Mutations in a nanobody designed against a bacterial aspartyl/asparaginyl/proline hydroxylase domain

The starting design was a nanobody modelled with its CDR2 and CDR3 loops against the strands of a bacterial aspartyl/asparaginyl/proline hydroxylase domain-containing protein. The structures were computed, and every effect on binding described here came from a calculated interface score rather than a measurement. Numbering is sequential along each chain and follows no antibody scheme.

Target sequence: MSFLSAFAEEQGGELSRAKLVSLPPGHRVYPHIDRGEYYALRNRYHLVLQAGAGSWLKTADETVHMQEGELWWFDNKSIHEAFNGTDTDRIHFIFDLKPGATND

Starting nanobody sequence: QVQLVESGGGSVQAGGSLRLSCAASGRTVSDISMAWFRQAPGKERENVAVILPFMGVTYYAESVKGRFTISRDNAKNTVYLQMNSLKPEDTAVYYCAASTSRNYDIGDPNAYDYWGQGTQVTVSS

Predicted structure:
Amino acid sequence: MSFLSAFAEEQGGELSRAKLVSLPPGHRVYPHIDRGEYYALRNRYHLVLQAGAGSWLKTADETVHMQEGELWWFDNKSIHEAFNGTDTDRIHFIFDLKPGATND
Amino acid sequence: QVQLVESGGGSVQAGGSLRLSCAASGRTVSDISMAWFRQAPGKERENVAVILPFMGVTYYAESVKGRFTISRDNAKNTVYLQMNSLKPEDTAVYYCAASTSRNYDIGDPNAYDYWGQGTQVTVSS
């Protein structure tokens, strides 16, 4: 059973988008909120495929280095930003799960 | 650039198995996204399976989940699709694809820059 199928089942969520996203050396994602109904209905996860030590995510409360092999959730409906301060690409597998409409 | 050559297609009866191979050159298969797509006559090309770079996380279309397995052999720079419990509706031309794009939906055929010429799979009842 694949990781994605197992995780989606464990969370009781329906897979929506699944994207590979690369942030080149020295590039950043400026502070923003993921706005709109699509994001409001879904939890966004990051599986870190490649990340050097100078790569970080900043949220309202903390700045973190998400390490290779880690699976992360953070509140993308609140302000957040990212920076790749390394000489290699920052590569994340990003996927969205829509929880069941209610706890049924 | 990246060149992809599929092989292993053929005819098989329902319930049978086939293994497709995709030999790649120009890039290391573990450093890029590799995928299988298929196209049945009169239908749109659809994603079957994806293997992501580095850790090799896999994704499968719902219609093939549990029956098909994507894998890679880095020494041979080759990606495989093991197809078990084949059904007549699996009949299609199967394409190997690769993407080097920075931001893309892994199931979207438009996100893939490199394609093989395809190999026919025919499943008879």
């Amino acid at each position: 059973m694949s990781f994605l199928s197992a995780f989606a089942e464990e969370q009781g969520g329906e897979l929506s988008r699944a994207k590979l996203v690369s942030l080149p050396p020295g590039h950043r994602v400026y502070p923003h909120i993921d706005r709109g109904e699509y994001y409001a209905l879904r939890n966004r996860y990051h599986l870190v495929l490649q990340a050097g030590a100078g790569s970080w995510l900043k949220t309202a409360d903390e700045t973190v280095h998400m390490q290779e092999g880690e699976l992360w959730w953070f509140d993308n409906k609140s302000i957040h930003e990212a920076f790749n301060g390394t000489d290699t690409d920052r590569i994340h597998f990003i996927f969205d799960l829509k929880p069941g409409a209610t706890n049924d | 650039q990246v060149q992809l050559v599929e092989s292993g297609g053929g005819s098989v009866q329902a319930g049978g198995s086939l293994r497709l191979s995709c030999a790649a050159s120009g890039r290391t298969v573990s450093d890029i996204s590799m995928a299988w797509f298929r196209q049945a006559p009169g239908k749109e090309r659809e994603n079957v399976a994806v293997i992501l770079p580095f850790m090799g996380v896999t994704y499968y279309a719902e219609s093939v989940k549990g029956r098909f397995t994507i894998s890679r052999d880095n020494a041979k720079n080759t990606v495989y699709l093991q197809m078990n419990s084949l059904k007549p509706e699996d009949t299609a031309v199967y394409y190997c694809a690769a993407s080097t794009s920075r931001n893309y939906d892994i199931g979207d055929p438009n996100a893939y820059d490199y394609w093989g010429q395809g190999t026919q799979v025919t499943v008879s009842s």

In CDR2, Leu52, Pro53, Phe54 and Met55 covered a largely hydrophobic patch that included target Leu20, Leu47, Leu49, Ile91 and Phe93. In CDR3, Arg102, Tyr104 and Ile106 made backbone hydrogen bonds with target Ser22, Leu20 and Ala18, respectively, and Arg102 formed a salt bridge with target Asp89. Each candidate was compared with its parent, the best design up to that point, and all mutations were in the nanobody.

Leu52 to Asn with Tyr104 to Asp was predicted to bind far worse. Leu52 had touched target Leu49 and Phe93, and Tyr104 had rested on target Leu20. The candidate could not be placed reliably, perhaps because polar groups now faced both hydrophobic sites.

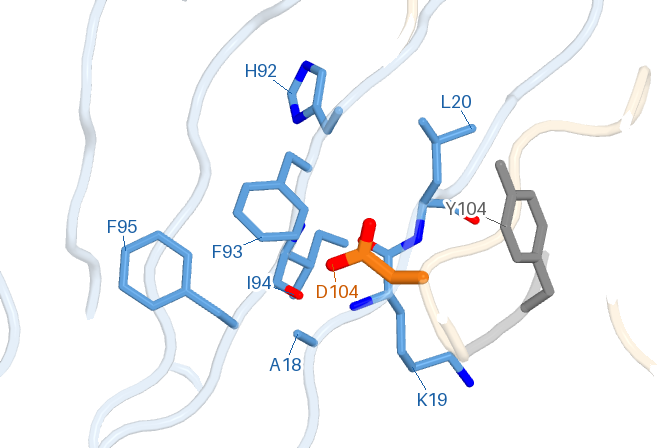
Tyr104 to Asp, overlaid on the parent's pose near target Ala18, Lys19 and Leu20, with the old side chain gray, the new one orange and target residues blue. Each close-up shows one of several predicted models, with close polar atoms joined by dashes; a bond that most other predictions lack is treated as absent in the text.

With Thr58 to Asp in CDR2 and Ile106 to Thr, the modelled interface deteriorated. Asp58 gained hydrogen bonds to target Ser2, which Thr58 had only grazed. Thr106 kept the backbone bond to target Ala18 and added another hydrogen bond there, but lost isoleucine's packing against Ala18 and Phe93. The new polar contacts apparently did not repay the lost packing.

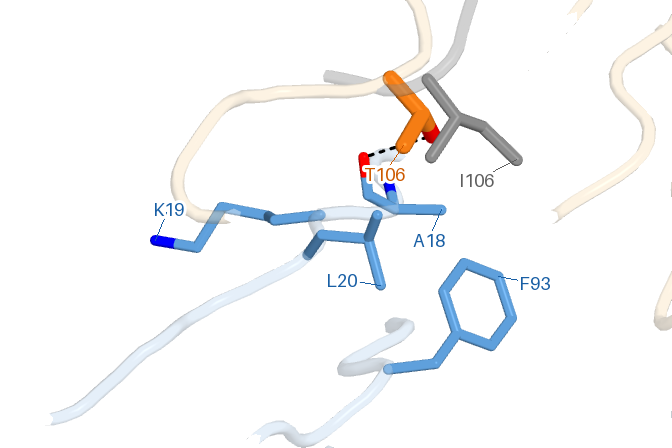
Ile106 to Thr beside target Ala18, Lys19 and Phe93.

Leu52 to Tyr together with Tyr104 to Asn was far inferior by the score, and no dependable binding mode emerged. Crowding near target Phe93, loss of the ring over target Leu20, or both could have been responsible.

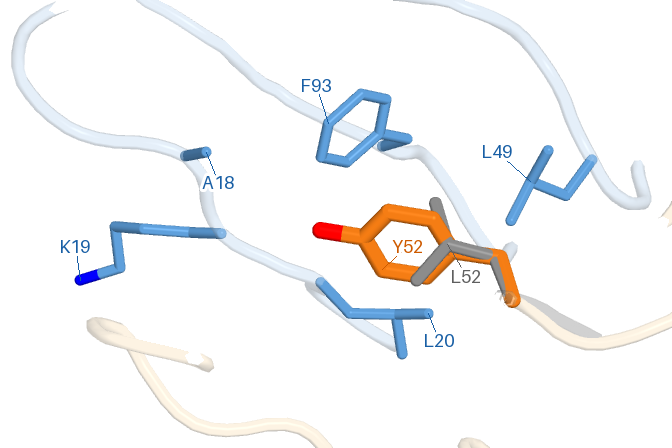
Leu52 to Tyr, overlaid on the parent's pose near target Leu49 and Phe93.

Predicted affinity was lower for Tyr104 to Val. The backbone bond to target Leu20 survived, but the packing against that residue did not, suggesting that valine was too short to cover it.

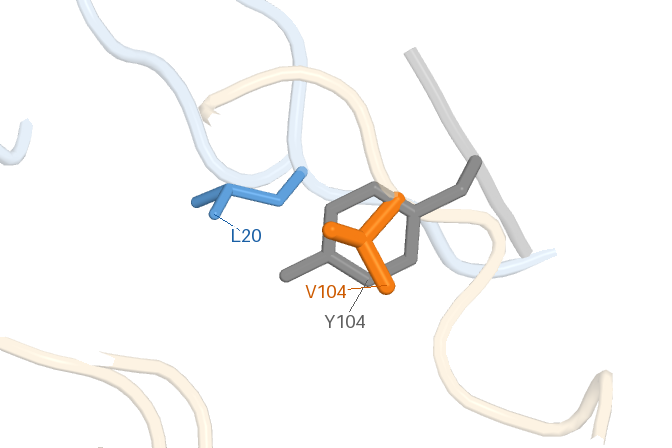
Tyr104 to Val beside target Leu20.

Leu52 to Phe was predicted to bind much worse, and its placement was uncertain. Because this lone mutation preserved hydrophobicity, the likely problem was fitting a rigid ring beside target Leu49 and Phe93.

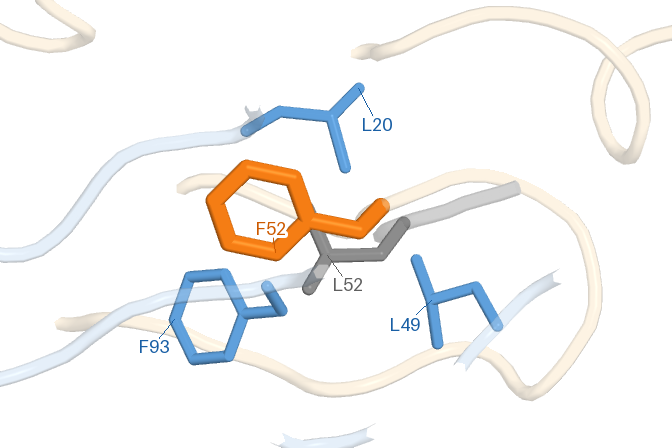
Leu52 to Phe near target Leu20, Leu49 and Phe93.

With Tyr104 to Phe and Ile106 to Val, the modelled interface improved, and this candidate became the parent. Phe104 still covered target Leu20, so the hydroxyl seemed dispensable. Val106 held target Ala18 and Lys19 but no longer reached Phe93. Both backbone bonds persisted, and nanobody Arg102 gained one to target Val21 while losing a hydrogen bond to Ser22. Neither mutation could be credited separately.

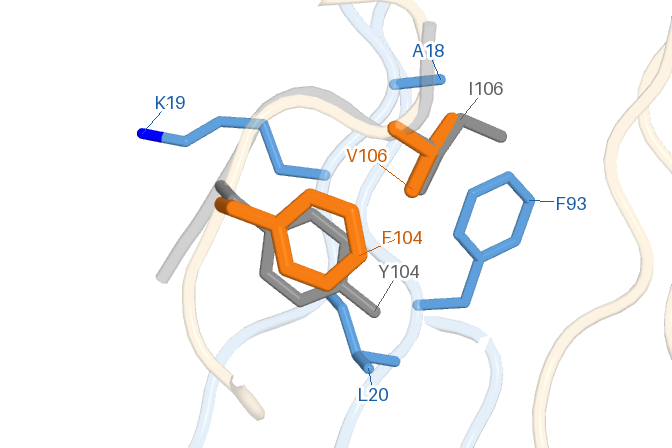
Ile106 to Val and Tyr104 to Phe beside target Ala18, Lys19, Leu20 and Phe93.

Predicted affinity was far lower for Leu52 to Glu with Phe104 to Lys. The model found no convincing arrangement, plausibly because charges replaced the nonpolar groups against target Phe93 and Leu20.

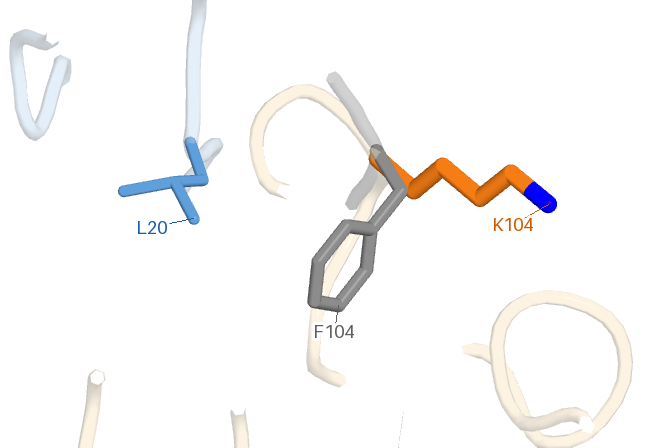
Phe104 to Lys, overlaid on the parent's pose beside target Leu20.

Phe54 to Ser with Thr58 to Asn was greatly inferior by the score and could not be positioned with confidence. Phe54 had leaned on target Ile91, whereas Thr58 made little contact. Loss of hydrophobic cover at position 54 was therefore the likelier cause, though it was not isolated.

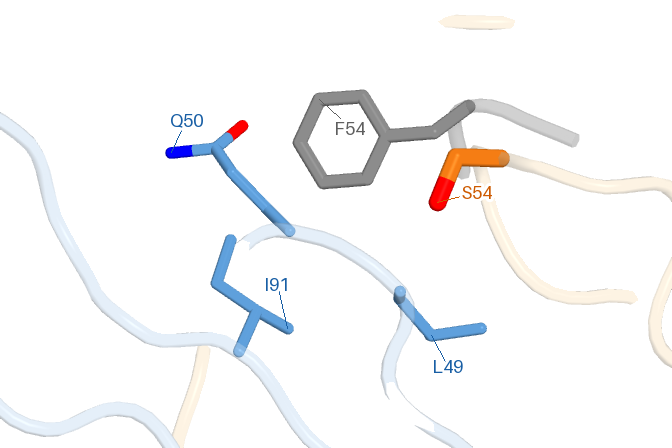
Phe54 to Ser near target Leu49, Gln50 and Ile91.

Leu52 to Ala was predicted to bind better and was carried forward. Alanine kept the contact with target Phe93, while nanobody Val57 gained contact with target Leu4 and nanobody Tyr59 formed a hydrogen bond to the backbone of target Ser16. The smaller side chain may have let CDR2 settle more closely.

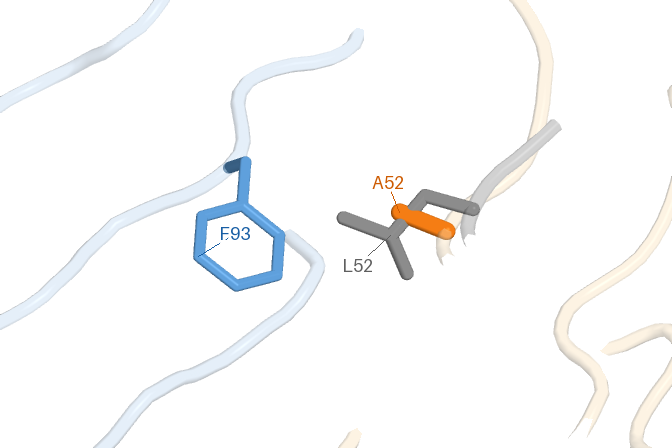
Leu52 to Ala beside target Phe93.

The modelled interface deteriorated sharply with Ala52 to Tyr and Val57 to Trp, leaving no trustworthy pose. Ala52 had met target Phe93, and Val57 had nestled among target Leu4, Leu47 and Phe93. The large rings probably overfilled this space.

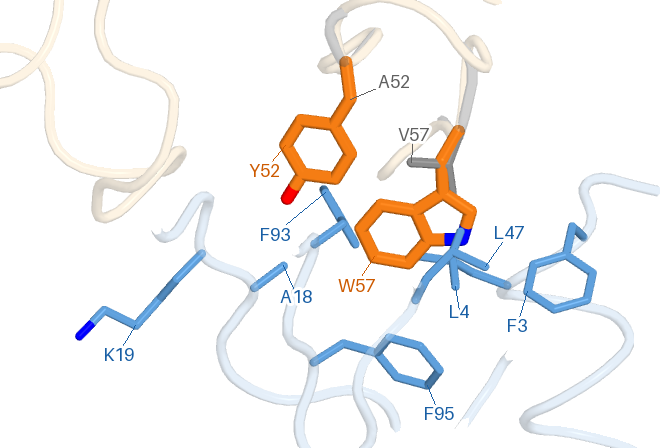
Val57 to Trp and Ala52 to Tyr, overlaid on the parent's pose near target Leu4, Leu47 and Phe93.

For Asp105 to Glu in CDR3, predicted affinity was much lower. Aspartate had only brushed target Arg17, Ala18 and Lys19, while glutamate lay against Arg17. The contacts did not explain so large a penalty for the same charge.

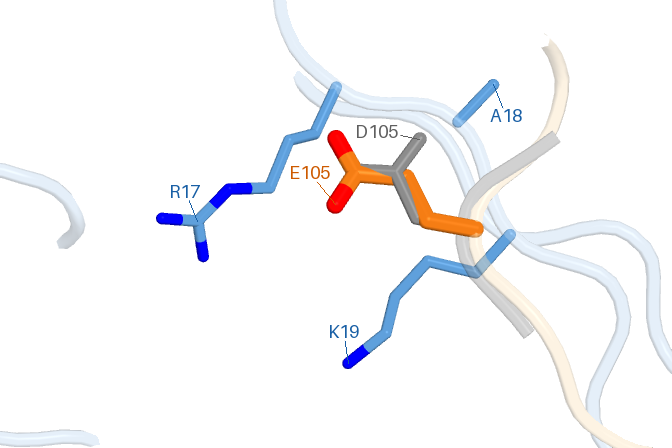
Asp105 to Glu near target Arg17, Ala18 and Lys19.

Ser33 to Phe in CDR1 with Asn103 to Arg in CDR3 was predicted to bind far worse, and the pose was unresolved. Ser33 had lain at the fringe of target Leu20, while Asn103 had touched target Val21 and bonded to the Ser22 backbone. Added bulk at either site, or positive charge near target Lys19, may have interfered.

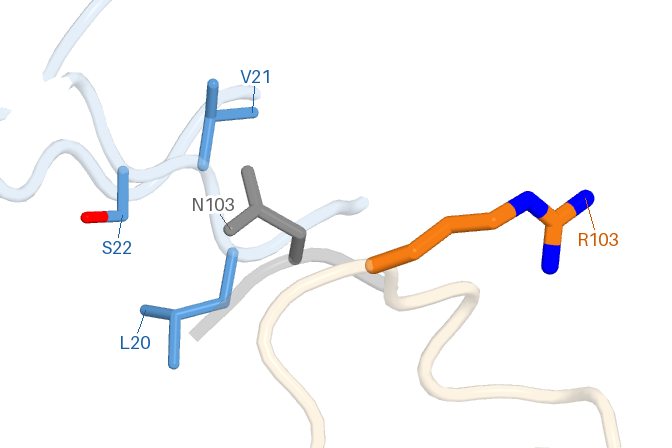
Asn103 to Arg, overlaid on the parent's pose near target Leu20, Val21 and Ser22.

Asn103 to Asp was about level with the parent by the score and was not retained. Aspartate gave up the packing against target Val21 and Ser22 and the hydrogen bond to the latter, which suggested that these contacts contributed little.

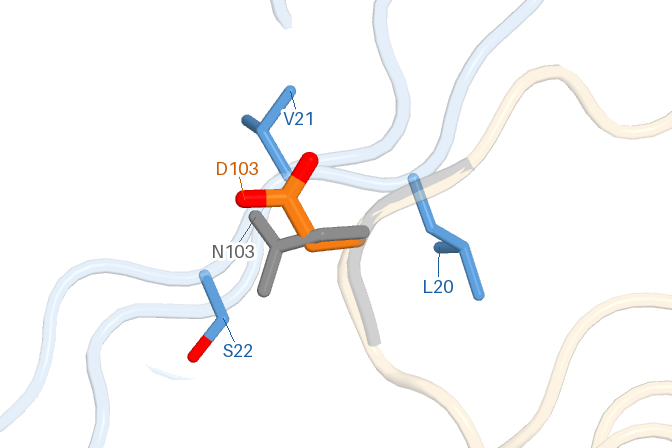
Asn103 to Asp near target Leu20, Val21 and Ser22.

Ser33 to Thr left predicted affinity essentially unchanged, and serine was kept. Both residues only skimmed target Leu20, so the extra methyl group had little to engage.

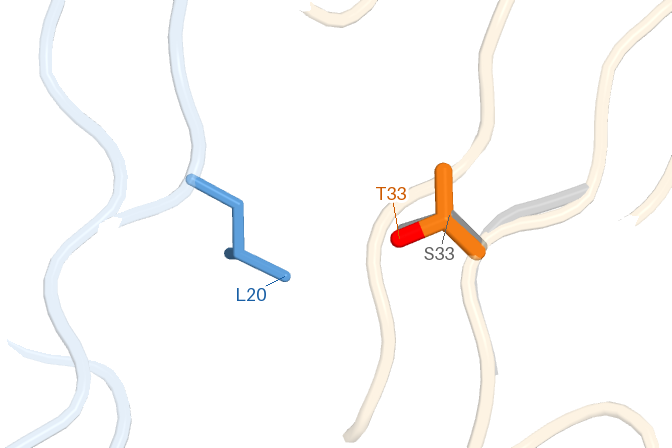
Ser33 to Thr near target Leu20.

Ala52 to Asp was far inferior by the score, with no reliable placement. Aspartate is fairly small, so the probable cost was burying a carboxylate where alanine had met target Phe93.

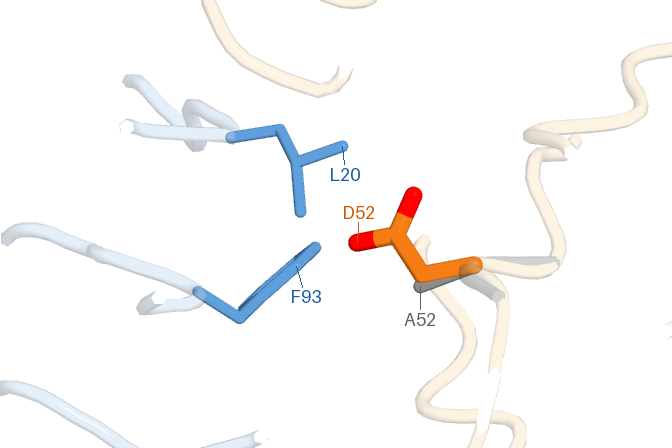
Ala52 to Asp, overlaid on the parent's pose near target Leu20 and Phe93.

With Phe104 to Met the modelled interface was about as good as before, and the parent stood. Methionine preserved both the backbone bond and the packing with target Leu20. Given the result with valine, nonpolar reach seemed to matter more than aromaticity.

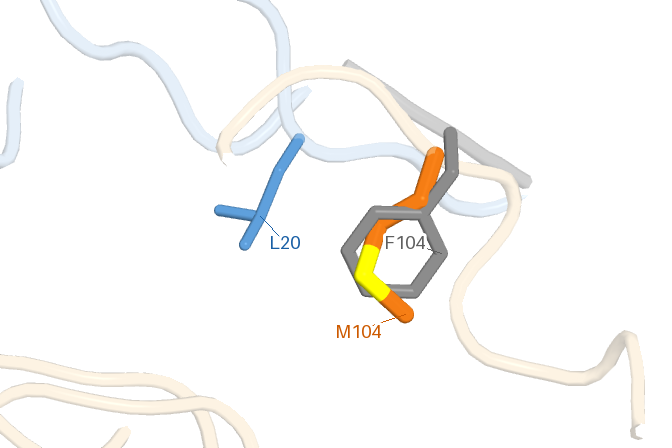
Phe104 to Met beside target Leu20.

Val57 to Asp with Thr58 to Ser was predicted to bind much worse and yielded no credible pose. Thr58 was peripheral, so a charge replacing valine among target Leu4, Leu47 and Phe93 was the more plausible cause.

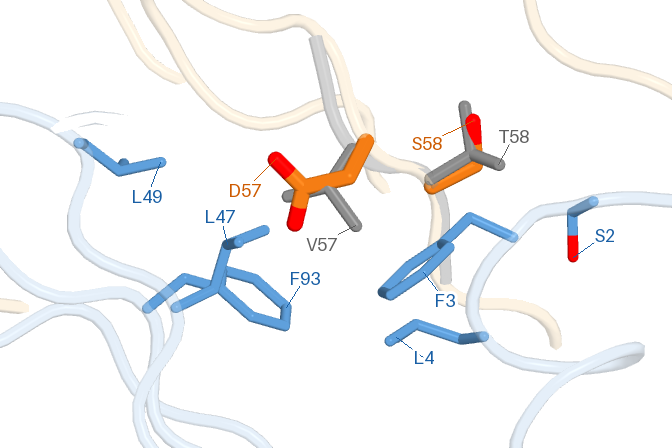
Val57 to Asp and Thr58 to Ser, overlaid on the parent's pose near target Ser2, Leu4, Leu47 and Phe93.

Phe54 to Leu with Asn103 to Asp was superior by the score and was adopted. Position 54 kept target Leu49 and exchanged Ile91 for Gln50. Asp103 lost asparagine's bond to target Ser22 but formed a salt bridge with target Lys19, and nanobody Arg102 regained its salt bridge with target Asp89. Since Asp103 alone had been neutral in the same parent, the gain appeared to need Leu54, possibly in cooperation with the aspartate.

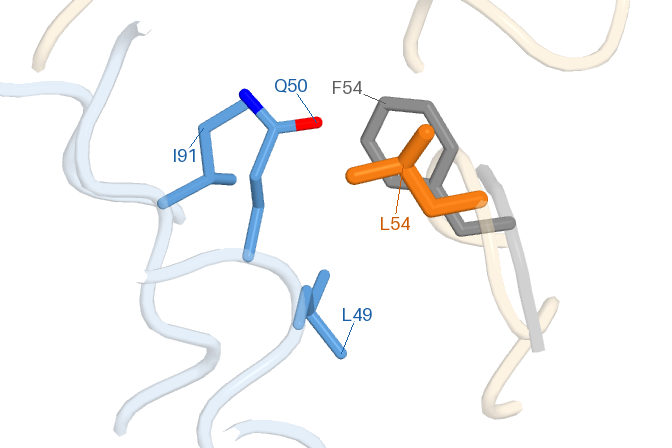
Phe54 to Leu beside target Leu49, Gln50 and Ile91.

This candidate was the best overall, carrying Ala52, Leu54, Asp103, Phe104 and Val106. Its interface was modelled with confidence, and it was predicted to bind far better than the starting design.

Final nanobody sequence: QVQLVESGGGSVQAGGSLRLSCAASGRTVSDISMAWFRQAPGKERENVAVIAPLMGVTYYAESVKGRFTISRDNAKNTVYLQMNSLKPEDTAVYYCAASTSRDFDVGDPNAYDYWGQGTQVTVSS

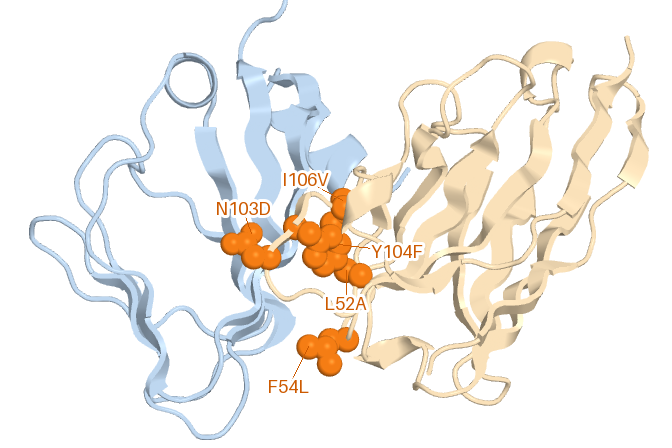
The final complex, with the target pale blue, the nanobody pale orange and the side chains that differ from the start shown as orange spheres.

Overall, the predictions favored a closely fitting nonpolar CDR2 over target Leu4, Leu47, Leu49 and Phe93, with alanine at nanobody position 52, leucine at 54 and valine at 57, flanked by Met55 and Tyr59. In CDR3 they favored backbone pairing with target Ala18, Leu20 and Ser22, phenylalanine or methionine at 104 to cover Leu20, and a nonpolar residue such as valine at 106. Charge was accommodated where it had a partner, with nanobody Arg102 facing target Asp89 and nanobody Asp103 facing target Lys19. The predictions disfavored an aromatic ring or a carboxylate at 52, shortening 104 to valine, and lengthening Asp105 to glutamate. On the weaker evidence of paired mutations, they also argued against polar residues at 54, 57, 104 and 106, and against bulk at 33, 57 and 103.